Antibody variants against a TusA-like sulfurtransferase

The target, a TusA-like sulfurtransferase from Gammaproteobacteria: MTDQSEASQEVHQIDAVGLVCPLPILRFKKRIQGLPSGTQVEFLADDPTGRRDLQALCEITGHRIEWIREEGAGVIRYRICLA

The starting Fv (H: heavy, L: light, each numbered sequentially): VH: QVQLVQSGAEVKKPGASVKVSCKASGYTFTSHLMHWVRQAPGQGLEWMGYINPKSGYAKYNEKFKGKATMTSDTSASTAYMELSSLRSDDTAVYYCARDGEESDALDYWGQGTTVTVSS VL: DIVMTQSPSTLSASVGDRVTITCKASQSVMFYVAWYQQKPGKAPKLLISDASGLESGVPSRFSGSGSGTEFTLTISSLQPDDFATYFCQQDDPNPYTFGQGTKLEIK

Predicted structure:
Amino acid sequence: MTDQSEASQEVHQIDAVGLVCPLPILRFKKRIQGLPSGTQVEFLADDPTGRRDLQALCEITGHRIEWIREEGAGVIRYRICLA
Amino acid sequence: QVQLVQSGAEVKKPGASVKVSCKASGYTFTSHLMHWVRQAPGQGLEWMGYINPKSGYAKYNEKFKGKATMTSDTSASTAYMELSSLRSDDTAVYYCARDGEESDALDYWGQGTTVTVSS
Amino acid sequence: DIVMTQSPSTLSASVGDRVTITCKASQSVMFYVAWYQQKPGKAPKLLISDASGLESGVPSRFSGSGSGTEFTLTISSLQPDDFATYFCQQDDPNPYTFGQGTKLEIK
């Protein structure tokens, strides 16, 4: 609740389930553009390369993966704090 | 037809400020970021930052923090960039450009605004 | 800041030639590279996004490729209208940076 004070807009969920490389990471990058540093987003993907691609993007951008949760059926949810 | 129309050329003295406008038409103004890019005479392109018209959030290239202020007026579909404490090396063409639907590349550009700073 | 280095700085070619311009990033930018064309006195025009995505209205003789640190723009059959300066740009991470430009001169 208080976690959205200055970033104050909505929690940004990015649904990339059903997309295959490179589309999940392209959607993620586009959807986070324009969001303030410190914004929390959640990214969902089931592409086999999704974790590796997200980790690579976070390494070059400084975004931090806060936690990873398996949703079943191969879907993974990532909680990410934007740099 | 997407169109970005910028305000006219400005001649300023050192120490003054200038506010450049960029009026957008042909798309939903709040659905795209508006970027500012400068080009000094005979030089390449330099990204200055953007304004998110939906939220009012601006992100700056660190080089221009304190020099540039980016704002927008959603009721006028217009983005603004103000440059303060002008120096002769601020002489350049300043472009507004919006980002794309599916990429962060700059898909439409204004015609450019020449700002000349001379003593 | 990521340095984008273009080569060559100037290129002379004839109509009909296949032309390749290279852009190298000082560190990986994955595939987040765009290519722009600029004619004298005009704003840049976007040609390619995300390394290889051809923009609407851009002739199919233009193509882009690459990932990581090395990217290319190719014109498969040079036309008189292609005389211009070309810039690459990385758009992740901030600050976004452009290459220094490649001037394409038609013989």
């Amino acid at each position: 609740m208080t976690d959205q004070s200055e970033a104050s807009q909505e929690v940004h969920q990015i649904d990339a389930v059903g997309l295959v490389c490179p589309l999940p990471i392209l959607r993620f990058k586009k959807r986070i553009q324009g969001l303030p540093s410190g914004t929390q987003v959640e990214f969902l993907a089931d592409d086999p390369t999704g974790r590796r691609d997200l980790q690579a993007l976070c390494e070059i951008t400084g975004h931090r993966i806060e936690w990873i949760r398996e949703e079943g059926a191969g879907v993974i949810r990532y909680r990410i704090c934007l740099a | 037809q997407v169109q970005l129309v910028q305000s006219g050329a400005e001649v300023k003295k050192p120490g003054a400020s200038v506010k450049v406008s960029c009026k957008a038409s042909g798309y939903t103004f709040t659905s795209h970021l508006m970027h500012w890019v400068r080009q000094a005479p005979g030089q390449g392109l330099e990204w200055m930052g953007y304004i998110n018209p939906k939220s009012g959030y601006a992100k700056y290239n660190e080089k221009f923090k304190g020099k540039a202020t980016m704002t927008s007026d959603t009721s006028a579909s217009t983005a603004y960039m103000e440059l303060s404490s002008l120096r002769s090396d601020d002489t350049a063409v300043y472009y507004c450009a919006r980002d794309g639907e599916e990429s962060d590349a700059l898909d439409y550009w204004g015609q450019g605004t020449t700002v000349t700073v001379s003593s | 800041d990521i340095v984008m280095t273009q080569s060559p700085s100037t290129l002379s070619a004839s109509v009909g030639d296949r032309v390749t311009i290279t852009c190298k990033a000082s560190q990986s930018v994955m595939f987040y590279v765009a290519w722009y064309q600029q004619k004298p006195g005009k704003a840049p025009k976007l040609l390619i996004s995300d390394a290889s995505g051809l923009e609407s209205g851009v002739p199919s003789r233009f193509s882009g490729s690459g990932s990581g640190t090395e990217f290319t723009l190719t014109i498969s059959s040079l036309q008189p209208d292609d005389f211009a300066t070309y810039f690459c740009q990385q758009d992740d991470p901030n600050p976004y940076t452009f290459g220094q430009g490649t001037k394409l001169e038609i013989k």

All structures and binding outcomes here were computed, not measured.

1. H:S103L replaced a CDR-H3 serine whose backbone hydrogen-bonded to target Lys30. Predicted binding after the mutation was far weaker, so the start remained the working design. The variant could not be placed reliably on the target. Leucine has the same backbone groups as serine, so its bulk may have disturbed the loop that presented them.

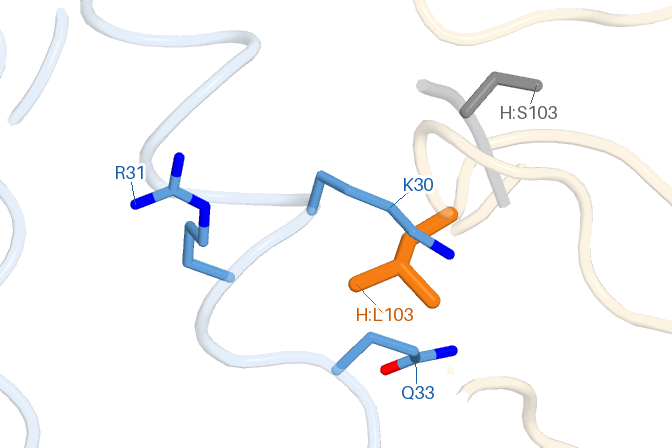
H:S103L overlaid on the earlier pose, with the old side chain gray, the new one orange, and target Lys30, Arg31 and Gln33 blue. The close-ups each come from a single predicted structure, whose polar contacts are dashed; a bond that most other predictions lack is treated as absent in the text.

2. H:L33D + H:Y57L changed H:Leu33 in CDR-H1, which lay against target Gln33 and Gly34, and H:Tyr57 in CDR-H2, which covered target Leu35 and Pro36. With both installed, the antibody was predicted to be a much poorer binder, and the pair was dropped. No dependable pose emerged. Burying a charge and removing an aromatic face could each have loosened the hold on this target loop.

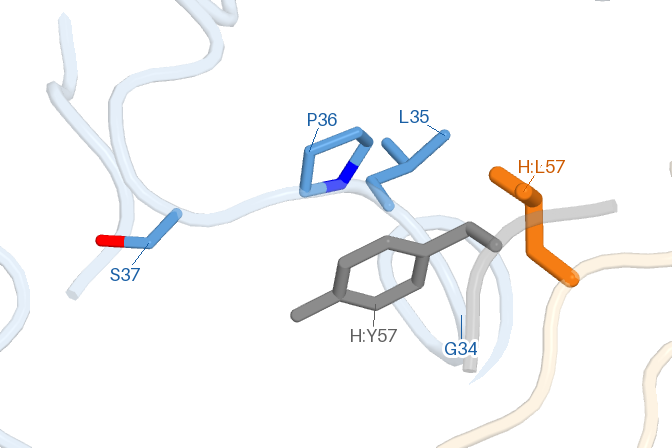
H:Y57L with target Gly34, Leu35, Pro36 and Ser37.

3. L:Y32F removed the hydroxyl from a CDR-L1 ring that touched target Lys29 and Leu57. Against the working design, the predicted advantage went to the variant, which took its place. L:Phe32 kept those contacts and added target Ile60, which L:Pro93 now also reached, although the L:Asp91 backbone lost its hydrogen bond to target Lys29. A less polar ring probably suited this largely hydrophobic helical surface.

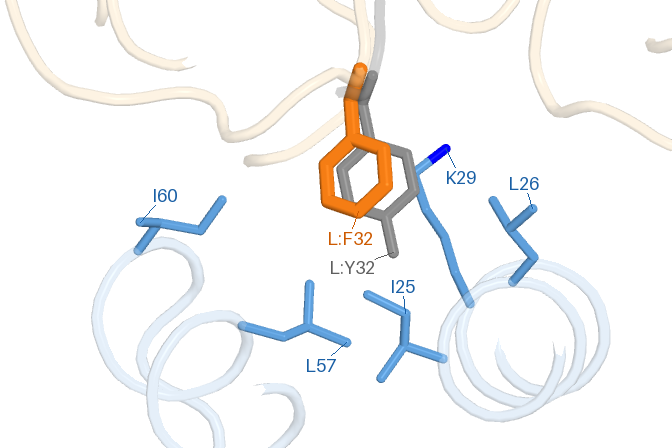
L:Y32F with target Ile25, Leu26, Lys29, Leu57 and Ile60.

4. H:L33N put an amide in place of the leucine resting on target Gln33 and Gly34. Computed binding afterward was far weaker, and the leucine stayed. There was no trustworthy pose to inspect. Since asparagine is neutral and roughly leucine's shape, the position seemed to need a nonpolar surface, which would also fit the aspartate in variant 2.

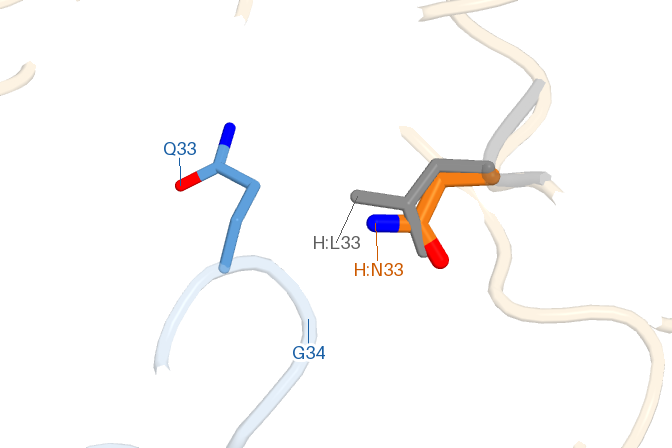
H:L33N overlaid on the earlier pose, with target Gln33 and Gly34.

5. L:P93H exchanged the CDR-L3 proline that sat against target Ile60 and Thr61. With histidine there, the antibody was expected to be a far inferior binder, and the mutation was discarded. Its placement on the target was uncertain. Proline restricts the backbone, so a larger, polar residue may have spoiled both the loop's shape and its fit.

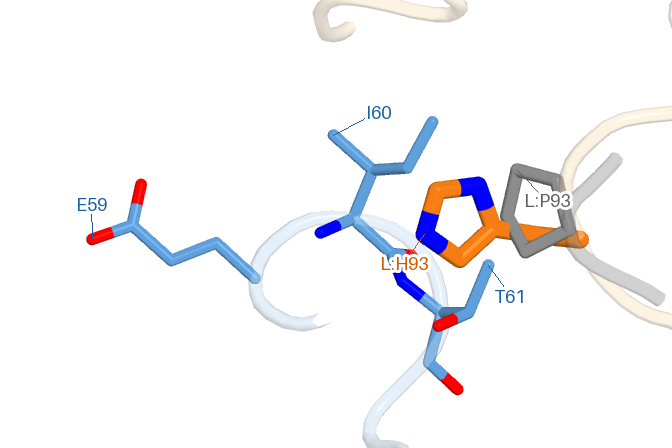
L:P93H overlaid on the earlier pose, with target Glu59, Ile60 and Thr61.

6. L:F32L swapped the ring contacting target Lys29, Leu57 and Ile60 for a branched side chain. The prediction favored the working design by a wide margin. The pose shifted, and L:Leu32 reached only target Lys29. L:Asp92 also came away from that lysine, and L:Pro93 from target Ile60 and Thr61. Hydrophobicity alone apparently could not replace the reach and flat face of a ring.

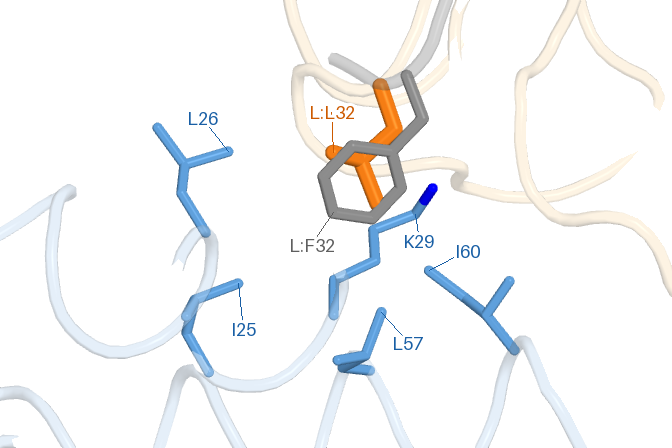
L:F32L with target Ile25, Leu26, Lys29, Leu57 and Ile60.

7. L:F31E introduced an acid where a CDR-L1 phenylalanine covered target Pro22, Ile25 and Leu26. Modelled binding after this change was much weaker, so L:Phe31 was retained. No convincing pose was found. That nonpolar patch probably offered a carboxylate nothing in return for the water it would have to shed.

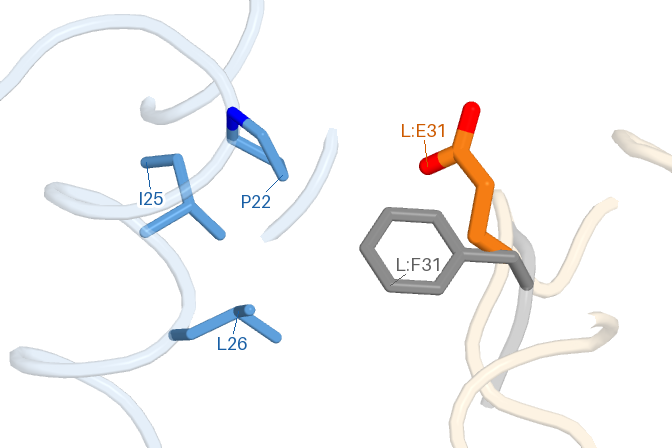
L:F31E with target Pro22, Ile25 and Leu26.

8. H:D104P + L:P93A altered CDR-H3 and CDR-L3. H:Asp104 had formed salt bridges with target Lys29 and Lys30 and leaned on target Gln33, while L:Pro93 met target Ile60 and Thr61. With the pair installed, the predicted binder was far inferior and was set aside. It adopted a different pose, with H:Pro104 against target Arg27 and Arg31 and L:Ala93 against target Glu10. Losing the salt bridges was a plausible cause, but either mutation could have reshaped its loop.

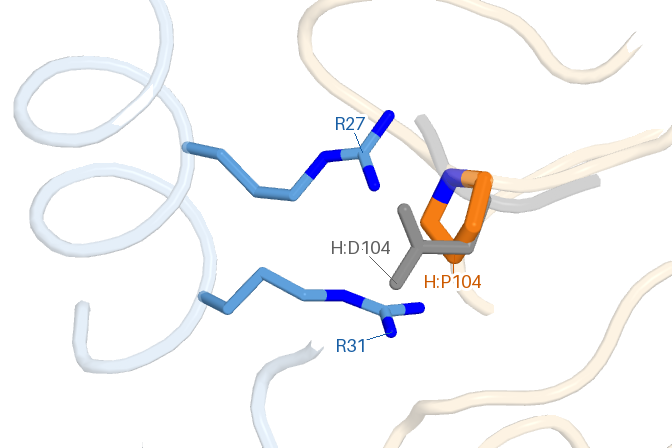
H:D104P with target Arg27 and Arg31, the earlier binder overlaid on the variant's pose.

9. L:G53S + L:P93A changed a CDR-L2 glycine with no consistent target contact, along with the proline beside target Ile60 and Thr61. The working design held a large predicted advantage and was kept. The variant gave no reliable pose. Every variant lacking L:Pro93 had fared badly, which cast suspicion on the alanine, though the serine could also have contributed.

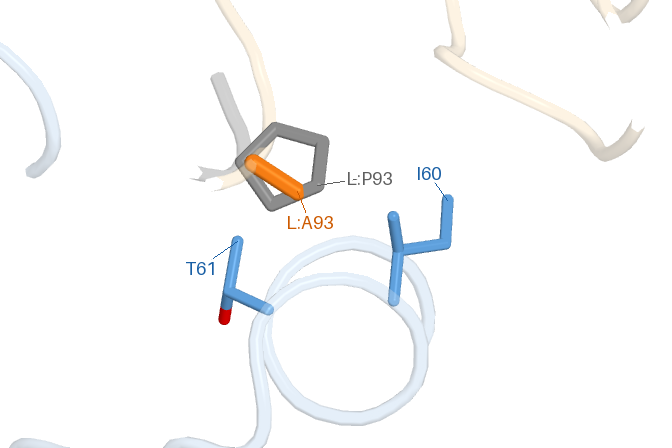
L:P93A with target Ile60 and Thr61.

10. H:G100N + L:D92L replaced a CDR-H3 glycine, whose backbone hydrogen-bonded to target Lys30, and a CDR-L3 aspartate that touched target Lys29 without forming a salt bridge. Predicted binding afterward was far stronger, and this became the working design. H:Asn100 kept the backbone bond, while L:Leu92 spanned target Lys29, Leu57, Ile60 and Thr61. Nearby, L:Phe32 traded target Leu57 and Ile60 for Leu26, L:Pro93 left target Thr61, and the L:Asp91 backbone regained its bond to target Lys29. Better coverage of the hydrophobic patch by leucine was a likely explanation, but neither mutation was tried alone.

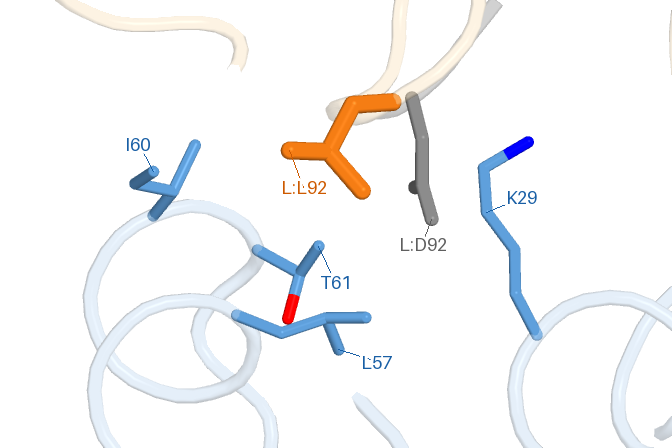
L:D92L with target Lys29, Leu57, Ile60 and Thr61.

11. L:D50F placed a ring where a CDR-L2 aspartate only grazed target Leu26. With it installed, the antibody was modelled as an inferior binder, so the aspartate stayed. L:Phe50 did settle against target Leu26, L:Phe32 regained target Leu57, and L:Tyr96 hydrogen-bonded to target Lys29. However, the salt bridge from L:Asp91 to that lysine disappeared, as did a hydrogen bond from H:Lys59 to target Ser37. Those polar losses may have outweighed the added packing.

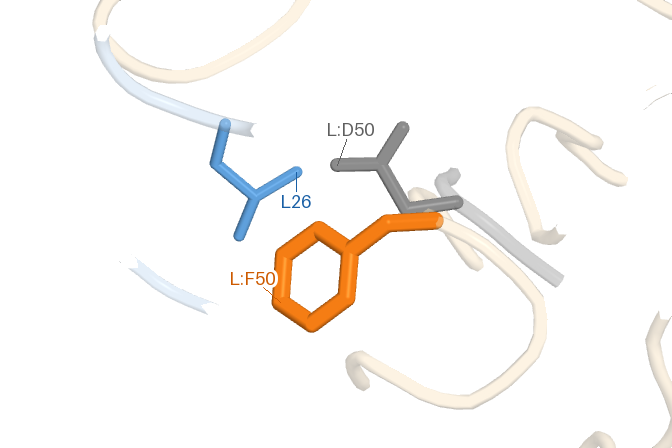
L:D50F with target Leu26.

12. H:E102Y + L:S28N changed peripheral residues: H:Glu102 in CDR-H3 brushed target Lys30, and L:Ser28 in CDR-L1 brushed target Ile60. The computed comparison was roughly a tie, and neither mutation was kept. H:Tyr102 remained marginal, while L:Asn28 made fuller contact with target Ile60. Extra contact at the rim seemed to be worth little.

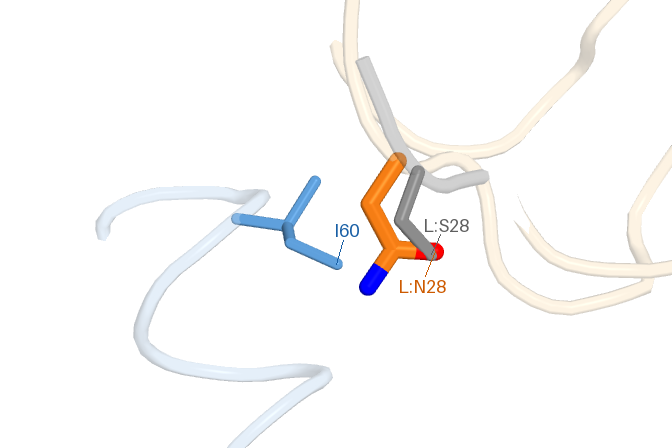
L:S28N with target Ile60.

13. H:E102D shortened the same glutamate at the fringe of target Lys30. Expected binding was about the same, leaving the working design unchanged. H:Asp102 also scarcely reached the lysine. Tolerance of either acid, and apparently of tyrosine, suggested that this side chain contributed little.

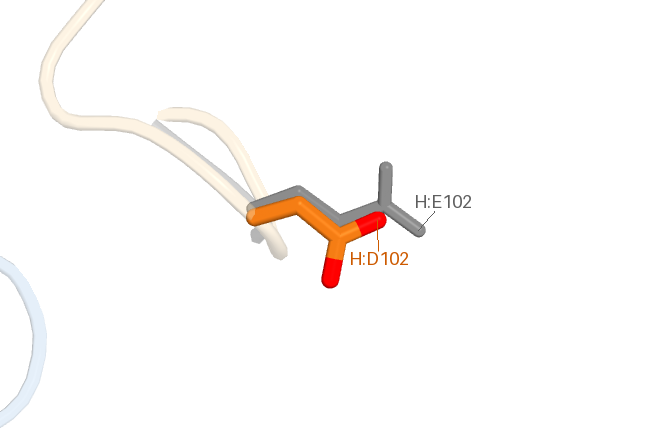
H:E102D, with no target residue near enough to be drawn.

14. H:H35Y + L:L92N replaced a CDR-H1 histidine in slight contact with target Gln33 and the leucine spanning target Lys29, Leu57, Ile60 and Thr61. Carrying both, the antibody was a poorer predicted binder and was not adopted. H:Tyr35 hydrogen-bonded to target Gln33, but L:Asn92 touched only target Lys29, as aspartate had. L:Pro93 recovered target Thr61, and H:Lys59 lost its bond to target Ser37. Reduced hydrophobic coverage probably hurt, although the tyrosine's own effect was unresolved.

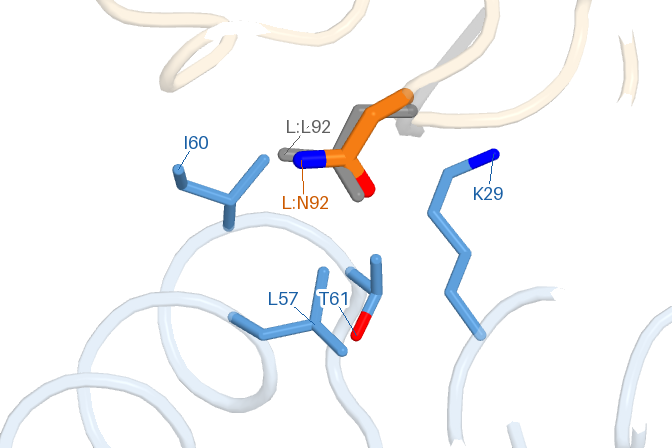
L:L92N with target Lys29, Leu57, Ile60 and Thr61.

15. L:M30V + L:F32Y changed CDR-L1, where L:Met30 stretched across target Asp53, Ala56, Leu57 and Ile60, and L:Phe32 now met target Ile25, Leu26 and Lys29. The predicted advantage lay heavily with the working design. L:Val30 merely skimmed target Ile60, while L:Tyr32 contacted target Leu26, Lys29 and Leu57. Valine was probably too short to stand in for methionine, but tyrosine had already ranked below phenylalanine in variant 3, so both may have contributed.

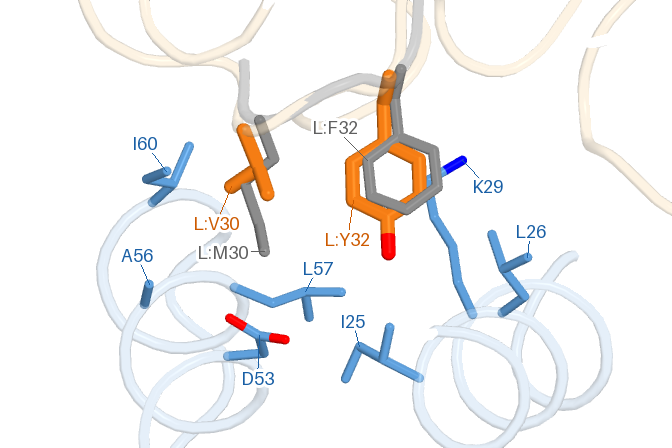
L:M30V + L:F32Y with target Ile25, Leu26, Lys29, Asp53, Ala56, Leu57 and Ile60.

The best design overall was variant 10, carrying H:G100N + L:Y32F + L:D92L. It had a confidently modelled interface and was predicted to bind far better than the start.

Its sequence: VH: QVQLVQSGAEVKKPGASVKVSCKASGYTFTSHLMHWVRQAPGQGLEWMGYINPKSGYAKYNEKFKGKATMTSDTSASTAYMELSSLRSDDTAVYYCARDNEESDALDYWGQGTTVTVSS VL: DIVMTQSPSTLSASVGDRVTITCKASQSVMFFVAWYQQKPGKAPKLLISDASGLESGVPSRFSGSGSGTEFTLTISSLQPDDFATYFCQQDLPNPYTFGQGTKLEIK

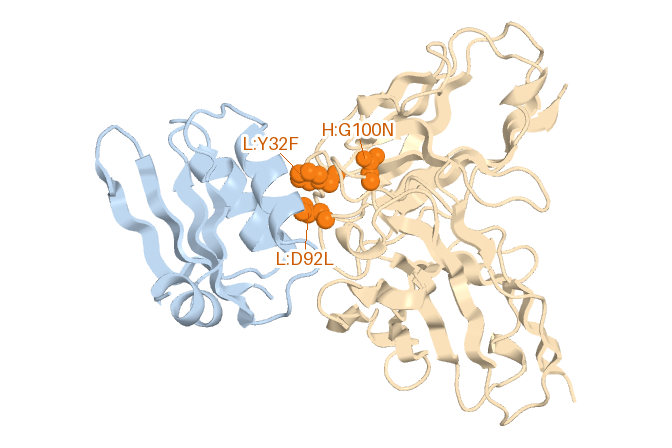
The final complex, with the target pale blue, the binder pale orange, and side chains that differ from the start as orange spheres.

On the target's helices, the predictions favored hydrophobic side chains with enough reach: the long L:Met30, aromatic rings at L:Phe31 and L:Phe32, and L:Leu92 beside the rigid L:Pro93. The evidence for L:Met30 and L:Leu92 came only from paired mutations. Around target Lys29 and Lys30, the favored design kept acids at H:Asp99, H:Asp104 and L:Asp91, with backbone hydrogen bonds from H:Asn100 and the small H:Ser103. The target loop from Gln33 to Ser37 was covered by nonpolar H:Leu33 and aromatic H:Tyr57, with hydrogen bonds from H:Tyr50, H:Asn52, H:Lys59 and L:Tyr96. Those last four residues, like H:Asp99 and L:Asp91, were never varied.

The predictions argued against polar or shorter replacements at the hydrophobic positions, bulk in place of H:Ser103, adding or removing proline at the tested loop positions, and gaining packing at the cost of a salt bridge. They were largely indifferent to the changes tried at the rim, at H:Glu102 and L:Ser28.